# Exploring a nanobody interface with CopC

The target is the copper resistance protein CopC from Hyphomicrobium: MFRNKAHLIATALVLAASSPALAHEEAKGSHGGHVMEASGHHIEFVPSPTEVTFYLSDEAGKPIPSKDAKAKAFVQDGGKTTPLALTPADPDKLTAKLATPLTPGSKVAVTATMPDGHNLQARYVVP

The starting binder is a 113-residue nanobody: QVQLQESGGGLVQPGGSLRLSCAASGTTDPVIFMGWYRQAPGKERELVASIISDILIKYAESVEGRFTISRDNVKNTLYLQMNSLKPEDTAMYYCRDIESGSWGQGTQVTVSS

In silico complex, binder last:
């Protein structure tokens, strides 16, 4: 049986940051999702029952084209890790269709290599 | 084609430590989803630890707290630090690019008094 030890560290940080806080302390983005900062970029995670969307922007929040990014994503649910089939969607999105909704509490990792050479990575917990 | 080369195995006494390395070559992009597996004689190959980039890590319950998986993105190298080794950790250890399914050749770890 596997355990998610590294995300106990991330979970502890989230729990430490999960004091009764303003709605925006979860780093909500302009699309209502969770925003993570990575290498001077922002990646906003927006799940829905049939699709997940990642929005890419620079540190000022300006949308960044997604079509030239080399990106991968994975969902970790209990002991099972599966890839999300990311497809660029103009102008600033990476999307993956879902056969079934993501389970709340699952962990999602995204990585992207941008055309300028920056490597972006972020993790999320499915709400 | 990703090529994987393990090193760092050897003979060690119980309670000892070893650090395994796995160098990935044949690609300029980081190998994102990697793991260490092991196979003892007469047993099935089992996952020991896996890592997605450096942000999602999992361990087999039998090694939790004793082994640490990590990676060096500059060297494109995966590591397994093995502490508090036990005789039951004796196995051939394999590096794997889990996304592509590629395996390394393996490195032997033997824990014996």
């Amino acid at each position: 049986m596997f355990r998610n030890k590294a995300h106990l560290i991330a979970t502890a940080l989230v729990l430490a940051a999960s004091s009764p806080a303003l709605a925006h302390e979860e780093a909500k983005g302009s699309h209502g999702g969770h925003v993570m900062e990575a290498s001077g970029h922002h990646i906003e995670f927006v799940p829905s029952p049939t699709e997940v969307t990642f929005y890419l922007s620079d540190e000022a929040g300006k949308p960044i084209p997604s079509k030239d990014a080399k990106a991968k994503a994975f969902v970790q649910d209990g002991g099972k890790t599966t890839p999300l089939a990311l497809t660029p969607a103009d102008p600033d999105k990476l999307t993956a269709k879902l056969a079934t909704p993501l389970t709340p509490g699952s962990k999602v990792a995204v990585t992207a290599t941008m055309p300028d050479g920056h490597n972006l990575q972020a993790r999320y917990v499915v709400p | 084609q990703v090529q994987l080369q393990e090193s760092g195995g050897g003979l060690v006494q119980p309670g000892g430590s070893l650090r395994l390395s796995c160098a990935a070559s044949g690609t300029t992009d980081p190998v994102i989803f990697m793991g260490w597996y092991r196979q003892a004689p007469g047993k099935e190959r089992e996952l020991v630890a896996s890592i997605i980039s450096d942000i999602l890590i999992k361990y087999a319950e039998s090694v939790e707290g004793r082994f640490t998986i990590s990676r060096d993105n500059v060297k494109n190298t995966l590591y397994l630090q093995m502490n508090s080794l036990k005789p039951e950790d004796t196995a051939m250890y394999y590096c794997r690019d889990i996304e592509s399914g590629s395996w390394g050749q393996g490195t032997q770890v033997t824990v014996s008094s």

The site lies mainly on the target's strands. Binder Ile32, Phe33 and Ile52 gather around target Phe74. Binder Ile55 and Leu56 cover target Ala109 and its neighbours, binder Ser53 hydrogen-bonds to target Gln121, and binder Glu99 forms a salt bridge with target Lys72.

Numbering runs sequentially along each chain, without an antibody scheme, and every change is to the nanobody. All structures and outcomes here are computer predictions, not laboratory measurements. Each variant is built on and compared with the running best, initially the starting binder.

## 1. Position 54

What happens on changing aspartate 54 to serine in CDR2?

Result: Computed binding holds about level, so the running best stays. The pose shifts, but both side chains only graze target Gln121, suggesting there is little to lose here in this design.

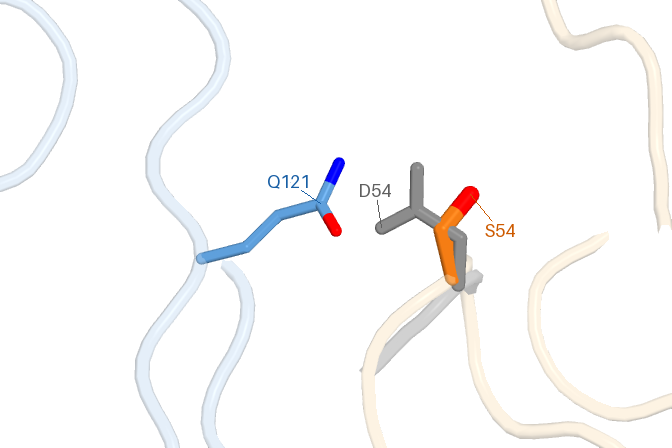
Aspartate 54 to serine near target Gln121, with the old binder laid onto the new pose; the old side chain is gray, the new orange and target residues blue. The close-ups each come from a single predicted structure, whose polar contacts are dashed; a bond that most other predictions lack is treated as absent in the text.

## 2. Position 58

How does changing lysine 58 to phenylalanine in CDR2 fare?

Result: Computed binding goes down. Lysine brushes target Gln76 and Gly79, whereas the variant has no reliable pose. A rigid, nonpolar ring may be ill suited to this polar edge of the site.

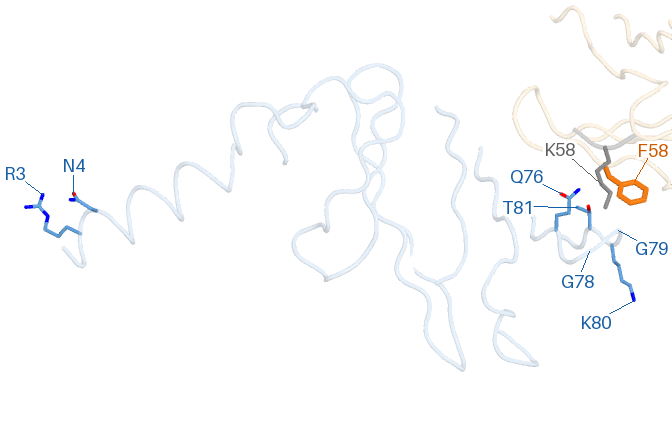
Lysine 58 to phenylalanine, with target Gln76, Gly79 and Thr81.

## 3. Position 55

What follows from changing isoleucine 55 to histidine in CDR2?

Result: The change lowers computed binding. Isoleucine rests against target Ala109, Gln121, Ala122 and Arg123; with histidine, the binder cannot be placed confidently. This patch probably prefers a branched hydrocarbon to a polar ring.

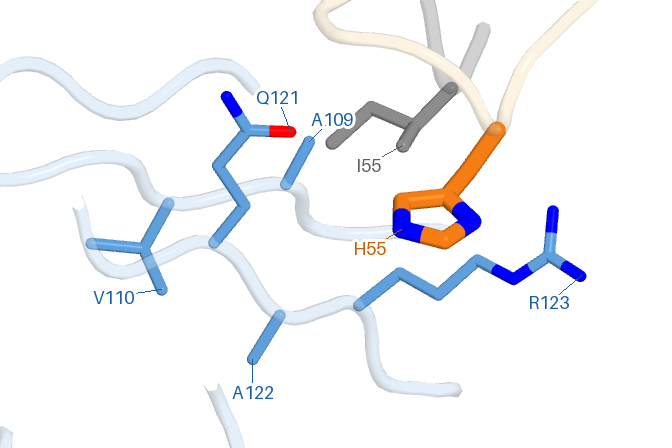
Isoleucine 55 to histidine, with target Ala109, Gln121, Ala122 and Arg123.

## 4. Position 32

What about changing isoleucine 32 to glycine in CDR1?

Result: Computed binding falls, and the pose becomes uncertain. Isoleucine lies against target Lys72 and Phe74. Glycine has no side chain to replace that packing and may also loosen the loop.

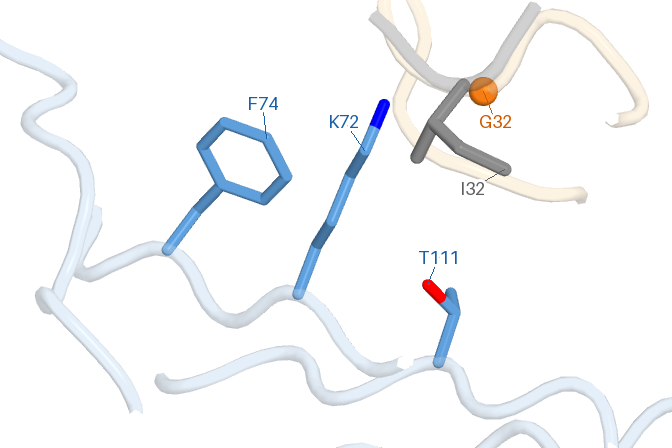
Isoleucine 32 to glycine near target Lys72 and Phe74, with the variant laid onto the earlier pose.

## 5. Position 52

What does changing isoleucine 52 to proline in CDR2 do?

Result: Down goes computed binding. Isoleucine contacts target Phe74, while the variant finds no dependable pose. Proline has less reach and no backbone NH, so it may disturb both the packing and the loop's shape.

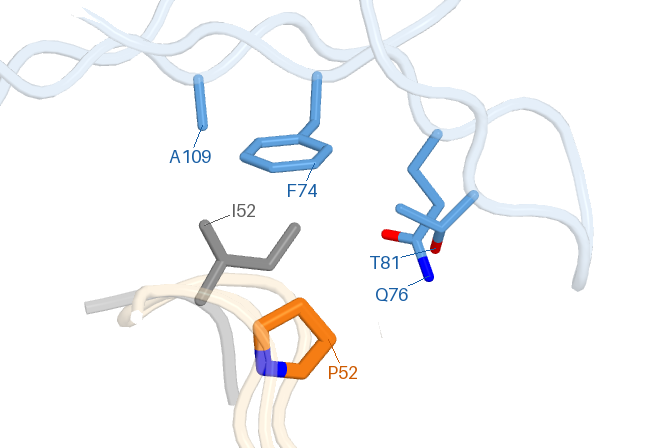
Isoleucine 52 to proline, with target Phe74, Thr81 and Ala109.

## 6. Position 33

What comes of changing phenylalanine 33 to tryptophan in CDR1?

Result: Computed binding goes up, and this variant becomes the running best. Both residues pack against target Phe74 and Thr81. With the partners unchanged, a likely explanation is that tryptophan's broader ring covers the same patch more fully.

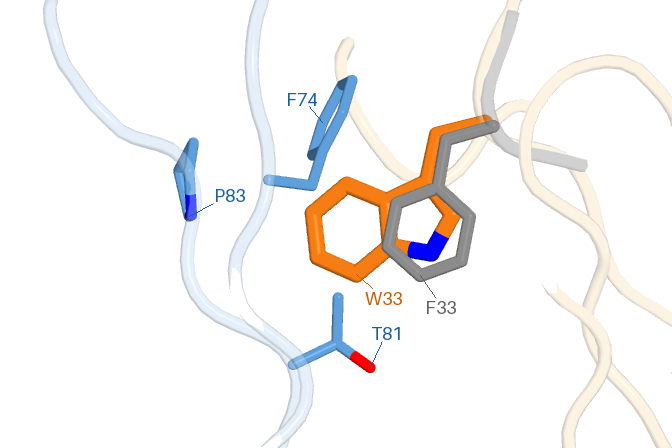
Phenylalanine 33 to tryptophan, with target Phe74, Thr81 and Pro83.

## 7. Position 53

How does the design respond to changing serine 53 to glutamine in CDR2?

Result: Computed binding drops. Glutamine keeps the hydrogen bond to target Gln121 and also packs against it. However, two links present in the running best disappear: binder Asp29's salt bridge with target Lys70 and binder Asp54's hydrogen bond to Gln121. The longer side chain may nudge the binder out of position.

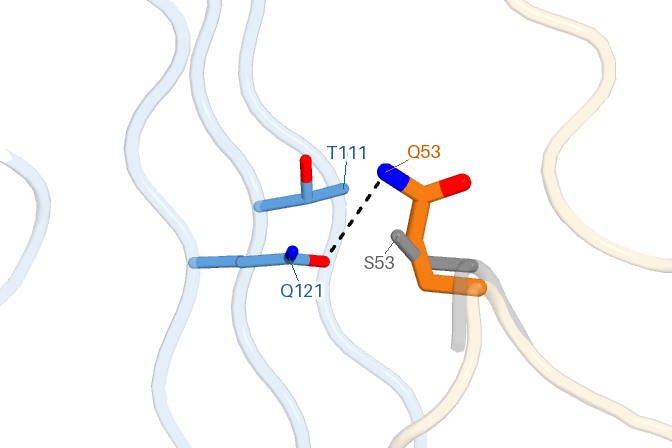
Serine 53 to glutamine, with target Thr111 and Gln121.

## 8. Position 53

And changing serine 53 to aspartate?

Result: Computed binding goes down sharply. Serine hydrogen-bonds to target Gln121, but aspartate leaves no trustworthy pose. Its extra bulk may fit poorly, and its charge beside binder Asp54 could add to the cost.

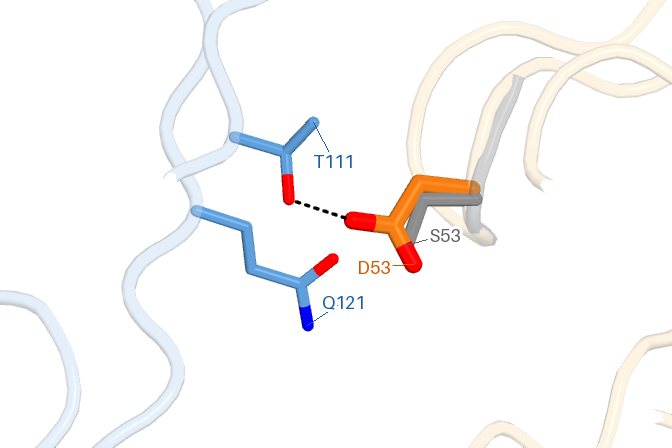
Serine 53 to aspartate, with target Thr111 and Gln121.

## 9. Position 99

What is the effect of changing glutamate 99 to tyrosine in CDR3?

Result: The variant loses ground in computed binding. Tyrosine packs against target Lys72 and Phe74 but cannot form glutamate's salt bridge with Lys72. The charge pair appears to be worth more than the ring's packing.

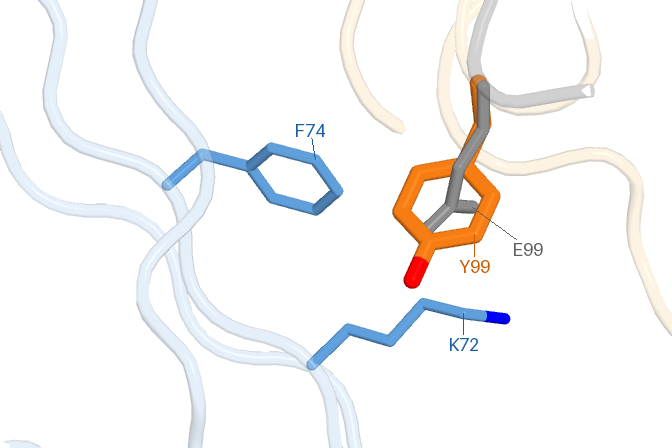
Glutamate 99 to tyrosine, with target Lys72 and Phe74.

## 10. Position 98

What happens on changing isoleucine 98 to glutamate in CDR3?

Result: Computed binding is essentially unchanged, and the change is not kept. Although the pose shifts, neither residue touches the target consistently, which may be why such different chemistry is tolerated.

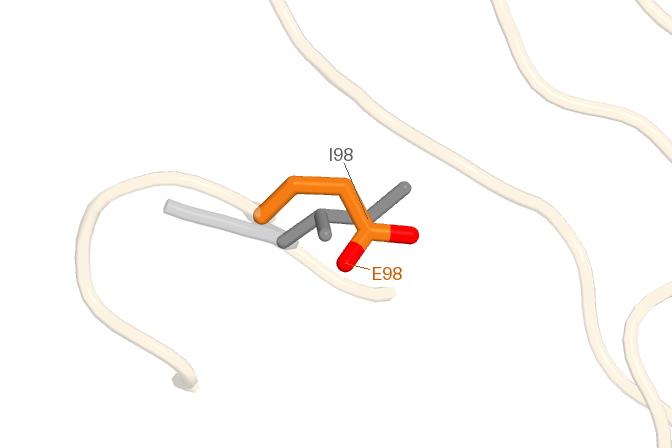
Isoleucine 98 to glutamate, with the old binder laid onto the new pose and no target residue close enough to draw.

## 11. Position 57

How does changing isoleucine 57 to proline in CDR2 fare?

Result: Computed binding goes up sharply, and proline joins Trp33 in the running best. Both residues only skim target Gln76, so their own contacts do not explain the gain. Elsewhere, binder Ile52 now packs against target Ala109, and binder Lys58 against Gln76. Proline restricts backbone rotation and may hold the loop in a shape that seats these neighbours better.

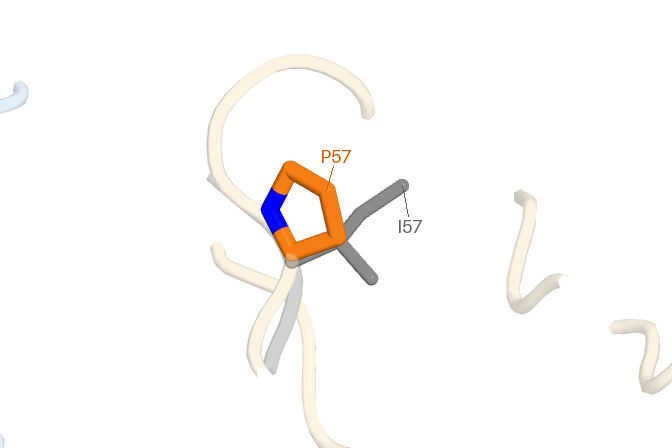
Isoleucine 57 to proline, with no target residue close enough to draw.

## 12. Position 54

What about changing aspartate 54 to tyrosine?

Result: Computed binding takes a large fall. Aspartate now hydrogen-bonds to target Gln121, whereas tyrosine merely rests against it. Binder Ile52 also loses target Ala109, and binder Glu99 loses a contact it had acquired with target Phe74. The bulky ring seems both to cost a polar link and to unsettle the fit.

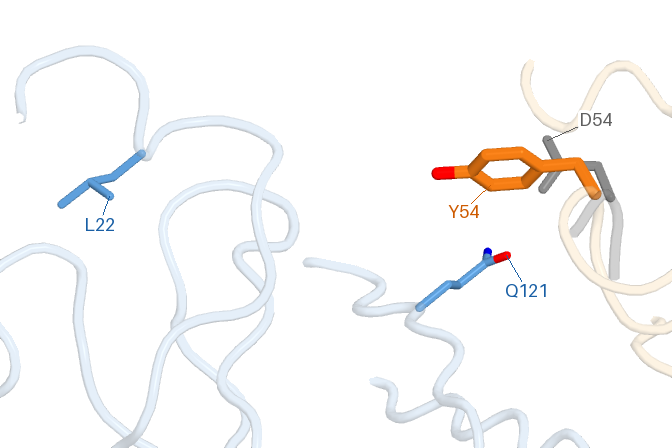
Aspartate 54 to tyrosine, with target Leu22 and Gln121.

## 13. Position 53

What follows from changing serine 53 to phenylalanine?

Result: There is a steep drop in computed binding. The ring reaches target Phe74, Ala109, Val110, Thr111 and Gln121, and binder Ile55 gains packing against target Arg123. Yet the hydrogen bonds from binder positions 53 and 54 to Gln121 vanish, binder Trp33 leaves target Pro83, and binder Ile52 leaves Ala109. The ring probably makes room for itself at its neighbours' expense.

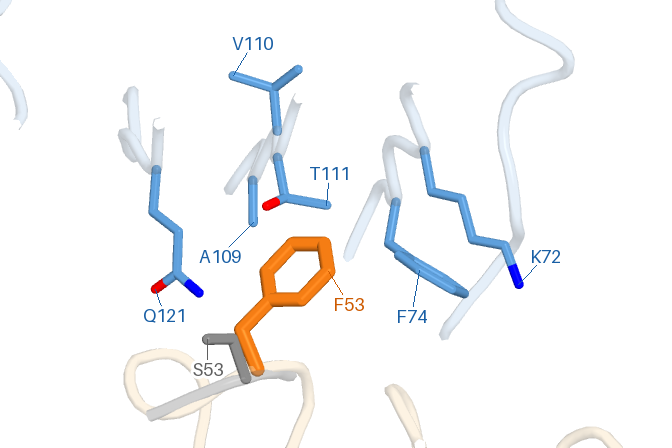
Serine 53 to phenylalanine, with target Phe74, Ala109, Val110, Thr111 and Gln121.

## 14. Position 56

What does changing leucine 56 to phenylalanine in CDR2 do?

Result: Computed binding goes down a long way. Leucine nestles among target Gln76, Lys107, Ala109 and Arg123, while the variant has no convincing pose. Both side chains are hydrophobic, so size and shape are the likely issue.

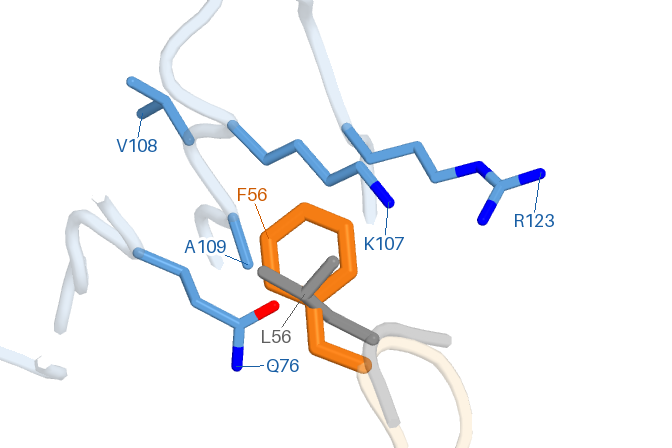
Leucine 56 to phenylalanine, with target Gln76, Lys107, Ala109 and Arg123.

## 15. Position 29

What comes of changing aspartate 29 to glutamate in CDR1?

Result: Computed binding barely moves, so aspartate stays. Its salt bridge with target Lys70 gives way to a glancing contact, suggesting that this particular charge pair contributes little.

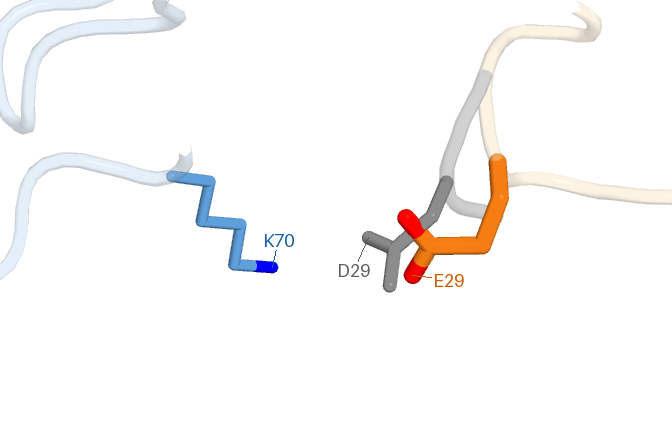
Aspartate 29 to glutamate, with target Lys70.

## 16. Position 58

How does the design respond to changing lysine 58 to glutamine?

Result: Computed binding rises, and Gln58 is carried forward with Trp33 and Pro57. Glutamine keeps lysine's packing and hydrogen bond with target Gly79, the bond going to its backbone. It gives up packing against target Gln76 but adds a hydrogen bond to target Thr81.

Binder Ile52 also reaches Thr81, and binder Pro57's backbone hydrogen-bonds to Gln76, although binder Glu99 loses target Phe74. An amide, able to donate and accept hydrogen bonds, seems well matched to this polar edge.

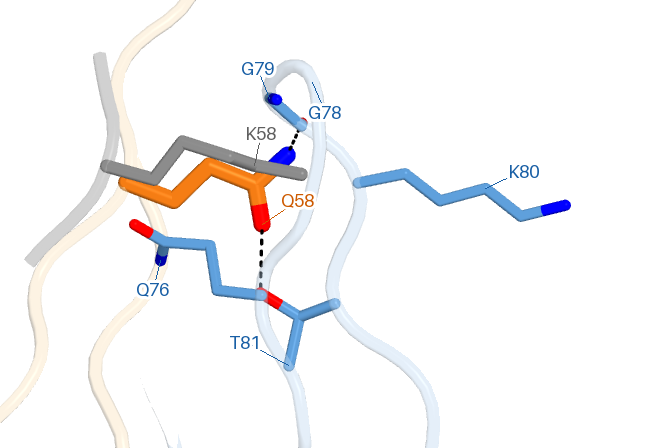
Lysine 58 to glutamine, with target Gln76, Gly79 and Thr81.

## 17. Position 54

What is the effect of changing aspartate 54 to glycine?

Result: Computed binding falls steeply. Aspartate's hydrogen bond to target Gln121 is gone, and glycine makes no lasting contact. Binder Gln58 gains packing against target Gln76 and binder Glu99 regains target Phe74, but binder Ile52 loses target Thr81 and binder Pro57 loses its bond to Gln76.

Serine was tolerated here when aspartate only grazed Gln121. The position may matter more once the hydrogen bond forms, and glycine may also make the loop too flexible.

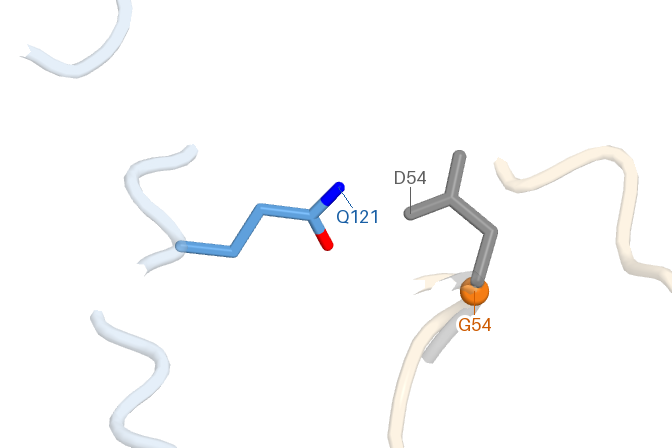
Aspartate 54 to glycine, with target Gln121.

## 18. Position 53

What happens on changing serine 53 to isoleucine?

Result: The loss in computed binding is large. Isoleucine trades the hydrogen bond to target Gln121 for packing against it and target Thr111. Binder Ile32 loses target Lys72, and binder Ile55 loses Gln121. Every replacement tried here is larger than serine, which points to limited room.

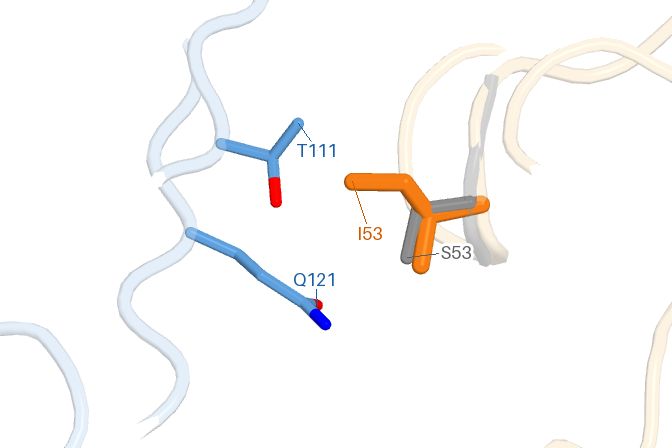
Serine 53 to isoleucine, with target Thr111 and Gln121.

## What does this target want from a binder?

The best design overall is variant 16, which combines phenylalanine 33 to tryptophan, isoleucine 57 to proline and lysine 58 to glutamine. Its modelled interface is confident, and its computed binding is far above the starting binder's.

Its sequence is: QVQLQESGGGLVQPGGSLRLSCAASGTTDPVIWMGWYRQAPGKERELVASIISDILPQYAESVEGRFTISRDNVKNTLYLQMNSLKPEDTAMYYCRDIESGSWGQGTQVTVSS

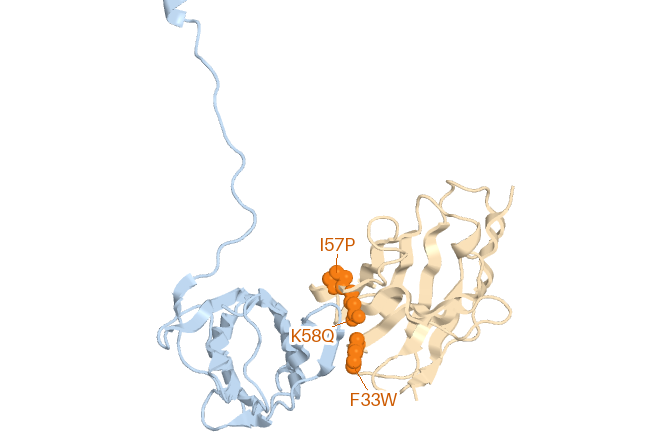
The final complex, with the target pale blue, the binder pale orange and side chains that differ from the start as orange spheres.

The predictions favor a hydrophobic centre: binder Ile32, Trp33 and Ile52 around target Phe74, and the branched side chains of binder Ile55 and Leu56 over target Ala109. Proline suits binder position 57, probably by shaping the loop.

Around that centre, they favor compact or well-placed polar groups: binder Ser53 and Asp54 for target Gln121, binder Gln58 for target Gly79 and Thr81, and negatively charged binder Glu99 for target Lys72. Binder positions 29 and 98 look more forgiving, though each was changed only once.

The predictions argue against enlarging binder Ser53, using glycine at 32 or 54, placing proline at 52, and introducing the aromatic rings tried at 54, 55, 56, 58 and 99. Added packing tends to fare poorly when it displaces existing hydrogen bonds or the salt bridge with target Lys72.